# Tuning a nanobody against a helical surface of aldoketomutase

A largely helical surface poses an awkward chemical problem: much of its backbone is already hydrogen-bonded, and its nonpolar side chains lie among charged and polar ones. A binder has to cover the former without stranding the latter away from water. Here the target was aldoketomutase from a Porticoccaceae bacterium, and the binder was a 119-residue nanobody. All structures were predicted, and every outcome was computed from those models rather than measured.

Target sequence: MSTYLTATGIAVSDLDASTNFYKEILGMVVHRTITLDIMVENILGFDGVRGTAILLMQYHDKRNCKDLPTKLVFNVPDVRSIIETARAANVDIYKEAAEYESMGGSIIGLIKDPDGYLIELMQKPAKK

Starting nanobody: QVQLVESGGGLVQPGGSLRLSCAASGSDLSFNIMGWYRQAPGEQRESVASMFSSGTANYADSVKGRFTISRDNAKNTVALQMNSLKPEDTAVYYCHAVYWKNGAPVFYWGQGTQVTVSS

This is the structural model for those sequences.
Amino acid sequence: MSTYLTATGIAVSDLDASTNFYKEILGMVVHRTITLDIMVENILGFDGVRGTAILLMQYHDKRNCKDLPTKLVFNVPDVRSIIETARAANVDIYKEAAEYESMGGSIIGLIKDPDGYLIELMQKPAKK
Amino acid sequence: QVQLVESGGGLVQPGGSLRLSCAASGSDLSFNIMGWYRQAPGEQRESVASMFSSGTANYADSVKGRFTISRDNAKNTVALQMNSLKPEDTAVYYCHAVYWKNGAPVFYWGQGTQVTVSS
Repeated sequence: MSTYLTATGIAVSDLDASTNFYKEILGMVVHRTITLDIMVENILGFDGVRGTAILLMQYHDKRNCKDLPTKLVFNVPDVRSIIETARAANVDIYKEAAEYESMGGSIIGLIKDPDGYLIELMQKPAKK
Repeated sequence: QVQLVESGGGLVQPGGSLRLSCAASGSDLSFNIMGWYRQAPGEQRESVASMFSSGTANYADSVKGRFTISRDNAKNTVALQMNSLKPEDTAVYYCHAVYWKNGAPVFYWGQGTQVTVSS
């Protein structure tokens, strides 16, 4: 058995709004909700995929969650399709999908979640 | 076959109000997102307001506080109440919906309805 990262947590101002965002924009599912003395958290991941989960944490105390300098990175099969879904939902499109030679021809786009967390969407380059 | 039909467009004076409505035929679908885009002459189409099936609403900054989106999931309808209209709101307004089919989003569009804000 080896050490590995199971999950990372981000503080959110509205747990339901953030949960709906990750579900409807990125296709994530809620695996579990945990209620603690200091917060309620939803554990989100993808069905049928072992990997790092995201904890959406709403503290009982008011916390500043706005525009914190945190980035999440997702490998996705189709960045442009996710960007159009985000656009339809009036999500902040921080950077339109583009192909980057410096990343081996990967397609990358960036969106912001409801609190302003930066989300990088990355698609592996088509083979040549 | 899904069809989106808009109504409620027209000519109105600055400061006036209009209510846009959109109904979807093919009522078996539970759309993940319903909402409104607009396109003014010579400009790119922009998302104005949207609503998840959960009832979470999202708005463009330019319309916050003036426009209110509402949705009836059982009737597959979405409406946009537009108050305090300005000349810069003049555009063709398009109803749209997104449905996740087989792990991918499918986009549906109406034909558009003209909104003109002019003295």

Numbering runs sequentially along each chain, not by an antibody scheme. The site comprised target helical segments spanning Asn20 to Leu26 and Ser81 to Ala89, plus adjoining loops. Each trial modified the baseline, meaning the best design up to that point.

## Trial 1: p.Ala104Leu

The replacement p.Ala104Leu in CDR3 was expected to enhance affinity greatly. Alanine had made no consistent contact, whereas leucine reached the target's loop residue Pro77. The longer side chain probably bridged a gap to the proline ring. Binder Ser50 also gained a hydrogen bond to target Asn90, and Leu104 joined the baseline.

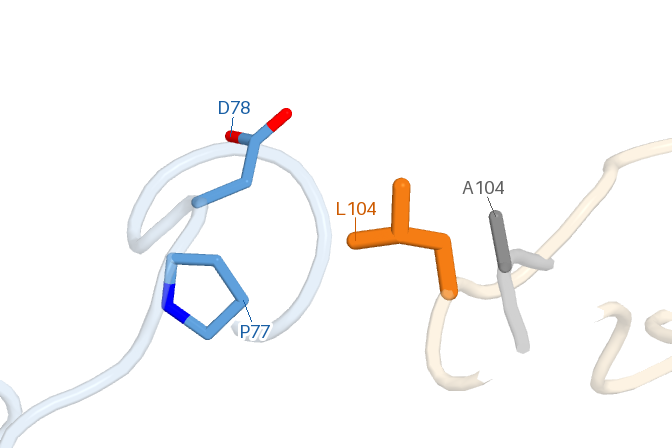
Position 104 with p.Ala104Leu near target Pro77 and Asp78, with the old side chain gray, the new one orange and target residues blue. Here and below, any dashes link polar atoms that lie close in one sampled model; only those that persist from model to model count as bonds in the text.

## Trial 2: p.Val98Ile

With p.Val98Ile, also in CDR3, predicted binding improved. Valine had only grazed target Thr85 and Ala88; isoleucine, one carbon larger, rested against Thr85, plausibly filling spare space. Binder Ile33 gained contact with target Glu24, while binder Ser47 and Ser50 lost their interactions with target Arg87 and Ala89, respectively. Ile98 was carried forward.

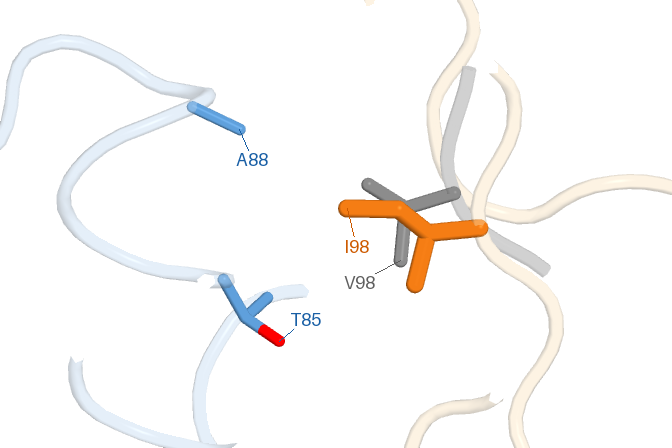
The p.Val98Ile replacement beside target Thr85 and Ala88.

## Trial 3: p.Phe52Leu and p.Ser53Lys

The CDR2 pair p.Phe52Leu and p.Ser53Lys ranked worse and was dropped. Phenylalanine had covered target Asn20, Glu24, Ile25 and Ala89, but leucine kept only Asn20 and Glu24. Lysine, like the serine before it, merely brushed Glu24. Losing the ring's nonpolar contacts was a plausible cause, although the replacements were not separated and neighboring contacts also shifted.

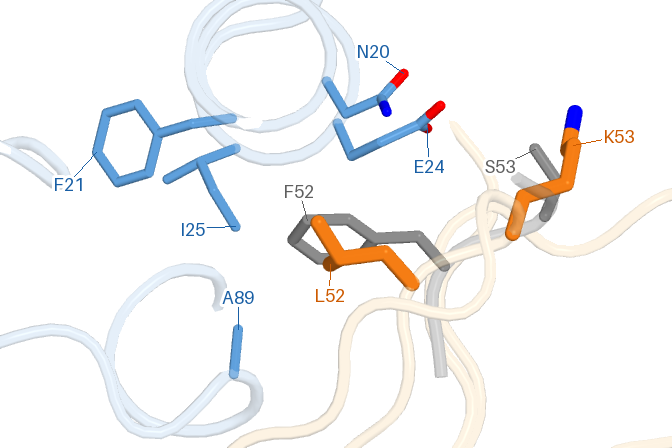
The p.Phe52Leu and p.Ser53Lys replacements with target Asn20, Phe21, Glu24, Ile25 and Ala89.

## Trial 4: p.Ser54Leu and p.Tyr59Gly

Combining p.Ser54Leu and p.Tyr59Gly in CDR2 was expected to hurt badly. Serine's hydrogen bond to target Asn20 gave way to simple contact from leucine, which has no hydroxyl to offer the amide. Position 59 stayed marginal to target Asn90, though glycine could have loosened the binder's backbone. Either replacement might have been responsible, and neither was kept.

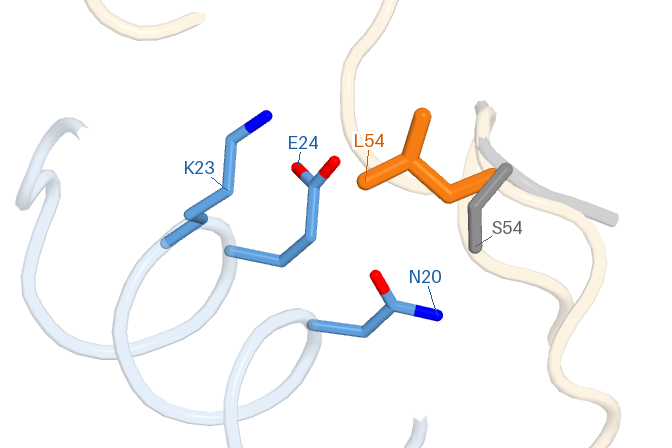
The p.Ser54Leu replacement near target Asn20, Lys23 and Glu24.

## Trial 5: p.Phe107Tyr

Predicted binding fell sharply with p.Phe107Tyr in CDR3. Tyrosine preserved the ring's contacts with target Glu84 and Thr85, and added hydrogen bonds to the Ser81 and Thr85 backbone and the Thr85 side chain. Those contacts did not explain the loss; perhaps burying the hydroxyl cost more than its bonds returned. Phe107 stayed.

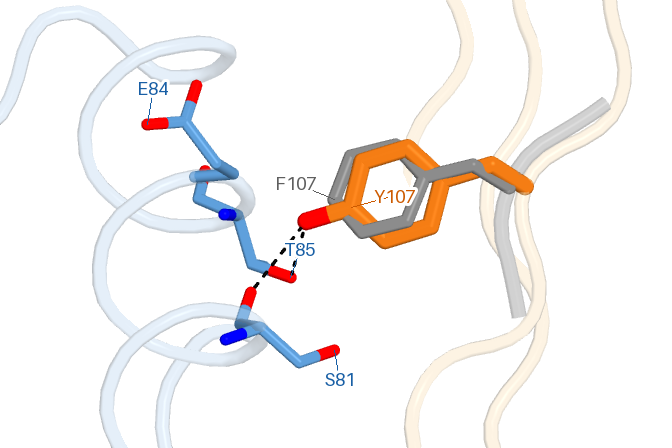
The p.Phe107Tyr replacement alongside target Ser81, Glu84 and Thr85.

## Trial 6: p.Phe52Tyr

The replacement p.Phe52Tyr left predicted binding essentially unchanged. The ring still lay against target Asn20, Glu24 and Ile25, while exchanging Ala89 for Phe21. This looked like an even trade, and the baseline retained phenylalanine.

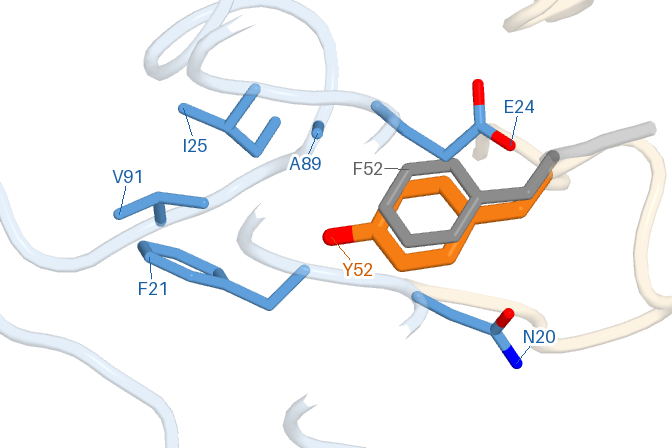
The p.Phe52Tyr replacement among target Asn20, Phe21, Glu24, Ile25, Ala89 and Val91.

## Trial 7: p.Trp100Tyr

In CDR3, p.Trp100Tyr was expected to reduce affinity severely. Tryptophan had hydrogen-bonded to the backbone of target Glu24 while lying against Ile25, Leu26, Gly27 and Ile82. Tyrosine kept the bond but contacted only Glu24, suggesting that a single ring could not span this largely nonpolar patch. Binder Ile33 and Leu104 also lost their contacts, although Ser47 and Ser50 regained some. Trp100 remained.

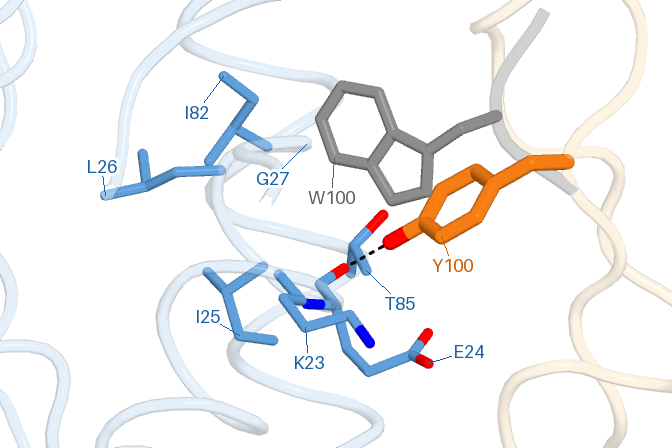
The p.Trp100Tyr replacement with target Lys23 through Gly27, Ile82 and Thr85.

## Trial 8: p.Leu104Gln

The p.Leu104Gln design ranked about level with the baseline. Glutamine met target Pro77 as leucine had, so reach probably mattered more here than a strictly hydrophobic side chain. Leucine was retained.

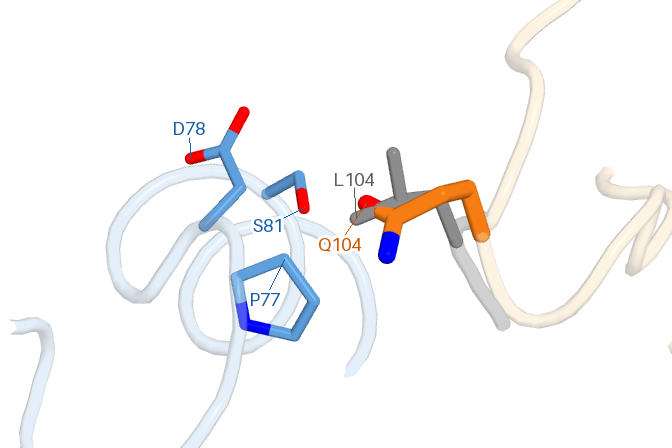
The p.Leu104Gln replacement near target Pro77, Asp78 and Ser81.

## Trial 9: p.Tyr59Arg

Introducing p.Tyr59Arg was expected neither to help nor to hurt appreciably. Both residues only skimmed target Asn90, and the new positive charge found no partner, consistent with a peripheral position. The baseline kept tyrosine.

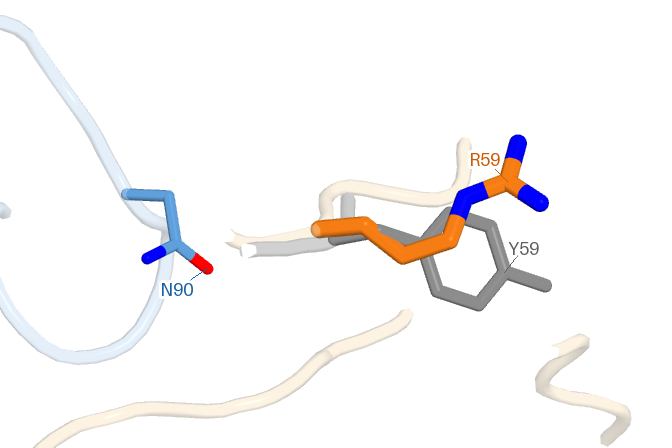
The p.Tyr59Arg replacement beside target Asn90.

## Trial 10: p.Ser50Asp and p.Trp100Ile

Together, p.Ser50Asp in CDR2 and p.Trp100Ile ranked far worse and were discarded. The complex could not be modelled reliably, so no new contacts could be assigned. Serine had hydrogen-bonded to the backbone of target Ala88, and aspartate cannot normally donate such a bond. Isoleucine lacked tryptophan's broad ring. Both were chemically plausible liabilities, but this trial could not distinguish them.

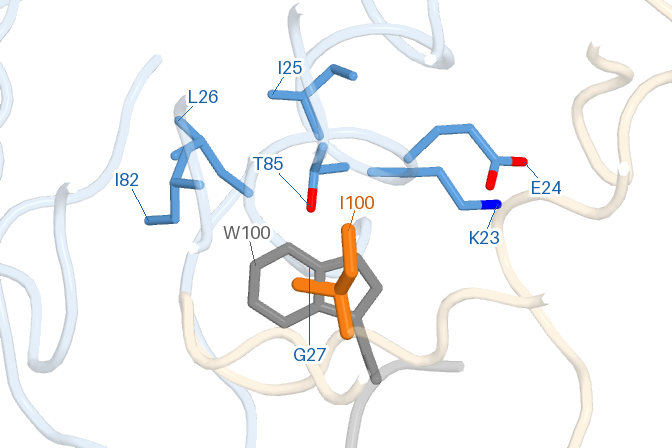
The p.Trp100Ile replacement with target Lys23 through Gly27, Ile82 and Thr85.

## Trial 11: p.Tyr59Asn and p.Trp100Leu

Predicted binding was greatly reduced by p.Tyr59Asn with p.Trp100Leu. Asparagine remained on the fringe of target Asn90. Leucine touched target Glu24 but gave up tryptophan's hydrogen bond and nonpolar patch, making position 100 the likelier cause. The backbone of binder Asn58 gained a bond to Asn90, while binder Ile33 lost Glu24. The pair was not adopted.

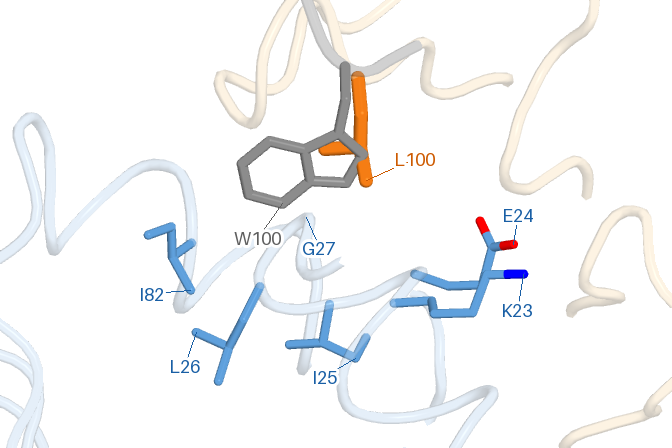
The p.Trp100Leu replacement near target Lys23 through Gly27 and Ile82.

## Trial 12: p.Phe52Gly

The p.Phe52Gly design ranked far below the baseline. Without a side chain, position 52 lost target Asn20, Ile25 and Ala89 and scarcely reached Glu24. Binder Asn32 also lost its hydrogen bond to Glu24, suggesting that the ring helped to seat its neighbors. Phenylalanine stayed.

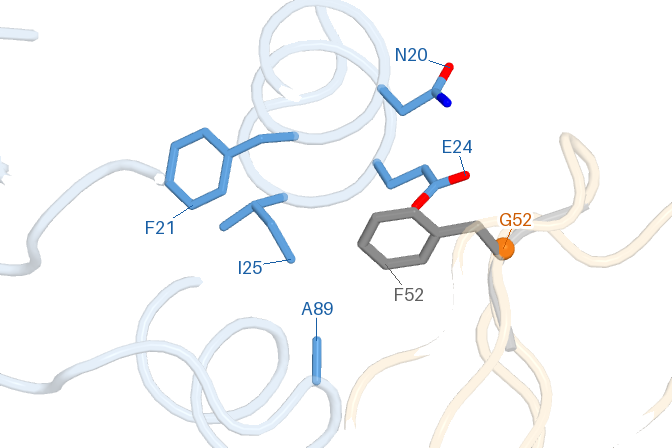
The p.Phe52Gly replacement facing target Asn20, Phe21, Glu24, Ile25 and Ala89.

## Trial 13: p.Asn32Glu

In CDR1, p.Asn32Glu was expected to hurt substantially. Asparagine had touched target Glu24 and hydrogen-bonded to it. Glutamate kept the contact but lost the bond and brought two negative charges together. Repulsion was the likely explanation, and Asn32 was preserved.

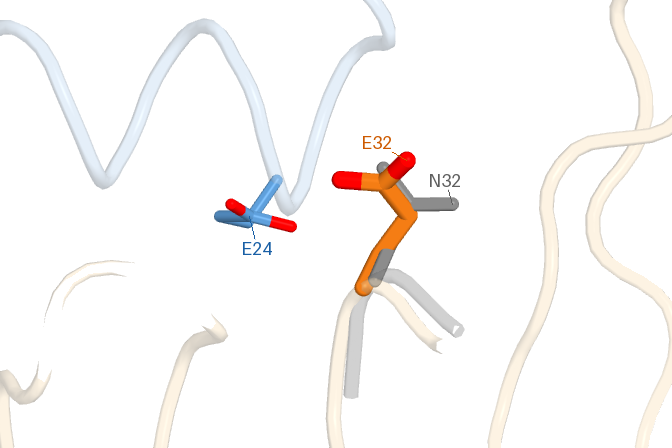
The p.Asn32Glu replacement next to target Glu24.

## Trial 14: p.Trp100Leu

Alone, p.Trp100Leu greatly reduced predicted binding. Leucine again contacted only target Glu24, without the backbone bond, and binder Ile33 again lost contact. New interactions from binder Thr56 to target Asn20 and binder Asn58 to target Asn90 evidently did not compensate. This rejected replacement was therefore sufficient for a loss like that in trial 11.

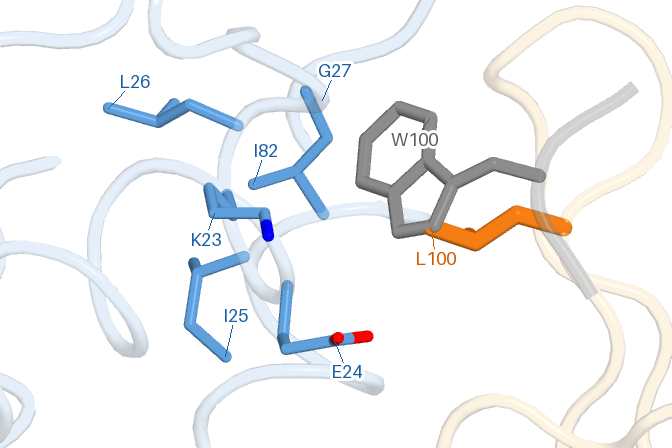
The p.Trp100Leu replacement alongside target Lys23 through Gly27 and Ile82.

## Trial 15: p.Phe52Tyr and p.Ser53Lys

Pairing p.Phe52Tyr with p.Ser53Lys was expected to enhance affinity. Tyrosine again traded target Ala89 for Phe21, while lysine, like serine, only grazed target Glu24. Since tyrosine alone had been neutral, lysine apparently helped in this setting, perhaps through longer-range attraction to Glu24. The contacts did not establish that, and lysine was never tried alone. Both entered the baseline.

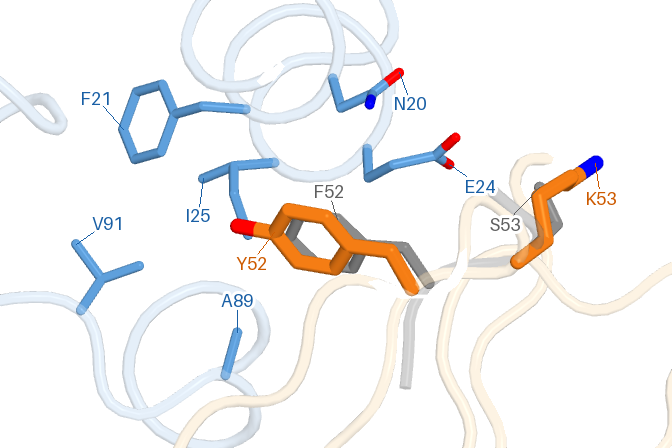
The p.Phe52Tyr and p.Ser53Lys replacements with target Asn20, Phe21, Glu24, Ile25, Ala89 and Val91.

## Trial 16: p.Trp100Ile

On this baseline, p.Trp100Ile ranked much worse. Isoleucine made only glancing contact with target Glu24, Ile25 and Gly27, losing Leu26, Ile82 and the backbone bond. Binder Pro105 picked up Ile82, but binder Ile33 lost Glu24. Hydrophobicity without tryptophan's shape seemed insufficient, so Trp100 stayed.

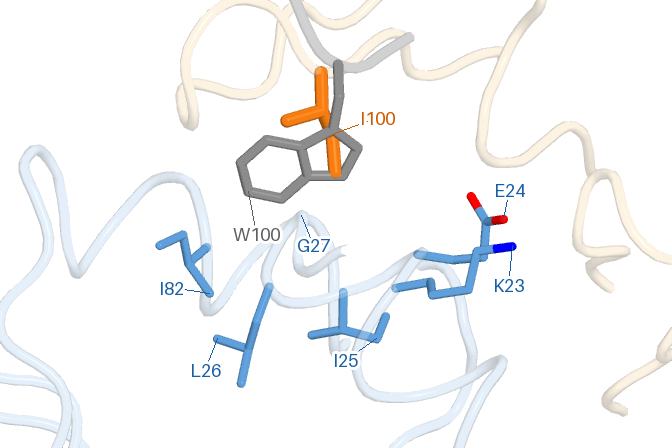
The p.Trp100Ile replacement near target Lys23 through Gly27 and Ile82.

## Trial 17: p.Ser30Thr

Predicted binding was effectively unchanged by p.Ser30Thr in CDR1. Neither residue engaged the target consistently, so the extra methyl group presumably had little to act on. Binder Lys53 settled against target Glu24 without evident benefit, and serine was retained.

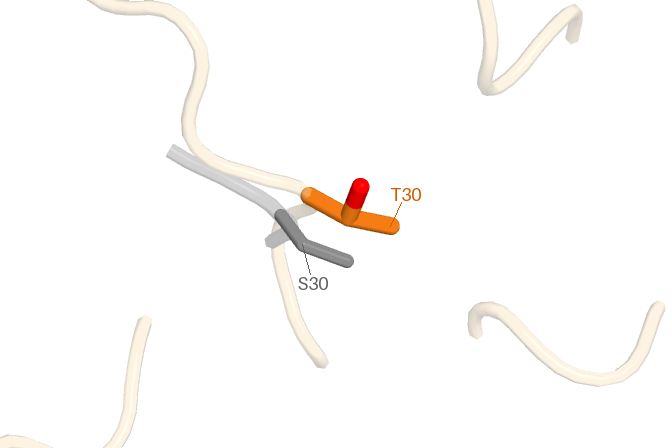
The p.Ser30Thr replacement, with no target residue near enough to be drawn.

## The resulting design

The best design came from trial 15 and carried p.Phe52Tyr, p.Ser53Lys, p.Val98Ile and p.Ala104Leu. It ranked far better than the starting nanobody, and its interface was predicted with confidence.

Final nanobody: QVQLVESGGGLVQPGGSLRLSCAASGSDLSFNIMGWYRQAPGEQRESVASMYKSGTANYADSVKGRFTISRDNAKNTVALQMNSLKPEDTAVYYCHAIYWKNGLPVFYWGQGTQVTVSS

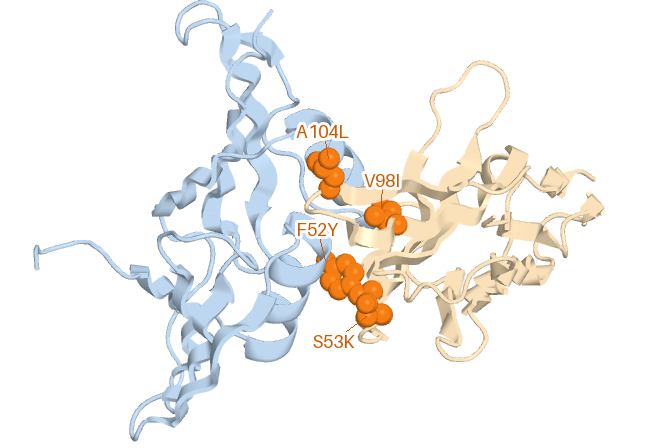
The whole final complex, with the target pale blue, the binder pale orange and side chains that differ from the start as orange spheres.

## What this target wants from a binder

The predictions favored broad aromatic side chains at binder positions 100 and 52. Trp100 combined a bond to the target's Glu24 backbone with coverage of Ile25 through Gly27 and Ile82, and no substitute tried came close. Position 52 accepted phenylalanine or tyrosine over target Asn20, Glu24 and Ile25, with tyrosine plus Lys53 ranking best.

Along the other helix, the models preferred Ile98 against target Thr85 and Phe107 against Glu84 and Thr85. Binder position 104 appeared to need enough length to reach target Pro77, which leucine and glutamine both supplied.

Polar binder residues completed the modelled interface: Asn32 bonded to target Glu24, Ser54 to Asn20, and Tyr37, Ser47 and Ser50 to the Ala88 backbone. Of these, only Asn32 was tested individually. Binder positions 30 and 59 tolerated threonine and arginine, respectively.

The predictions argued against shrinking the rings at 52 or 100, placing an acid at 32 beside target Glu24, and adding a hydroxyl at 107, even though it formed extra hydrogen bonds.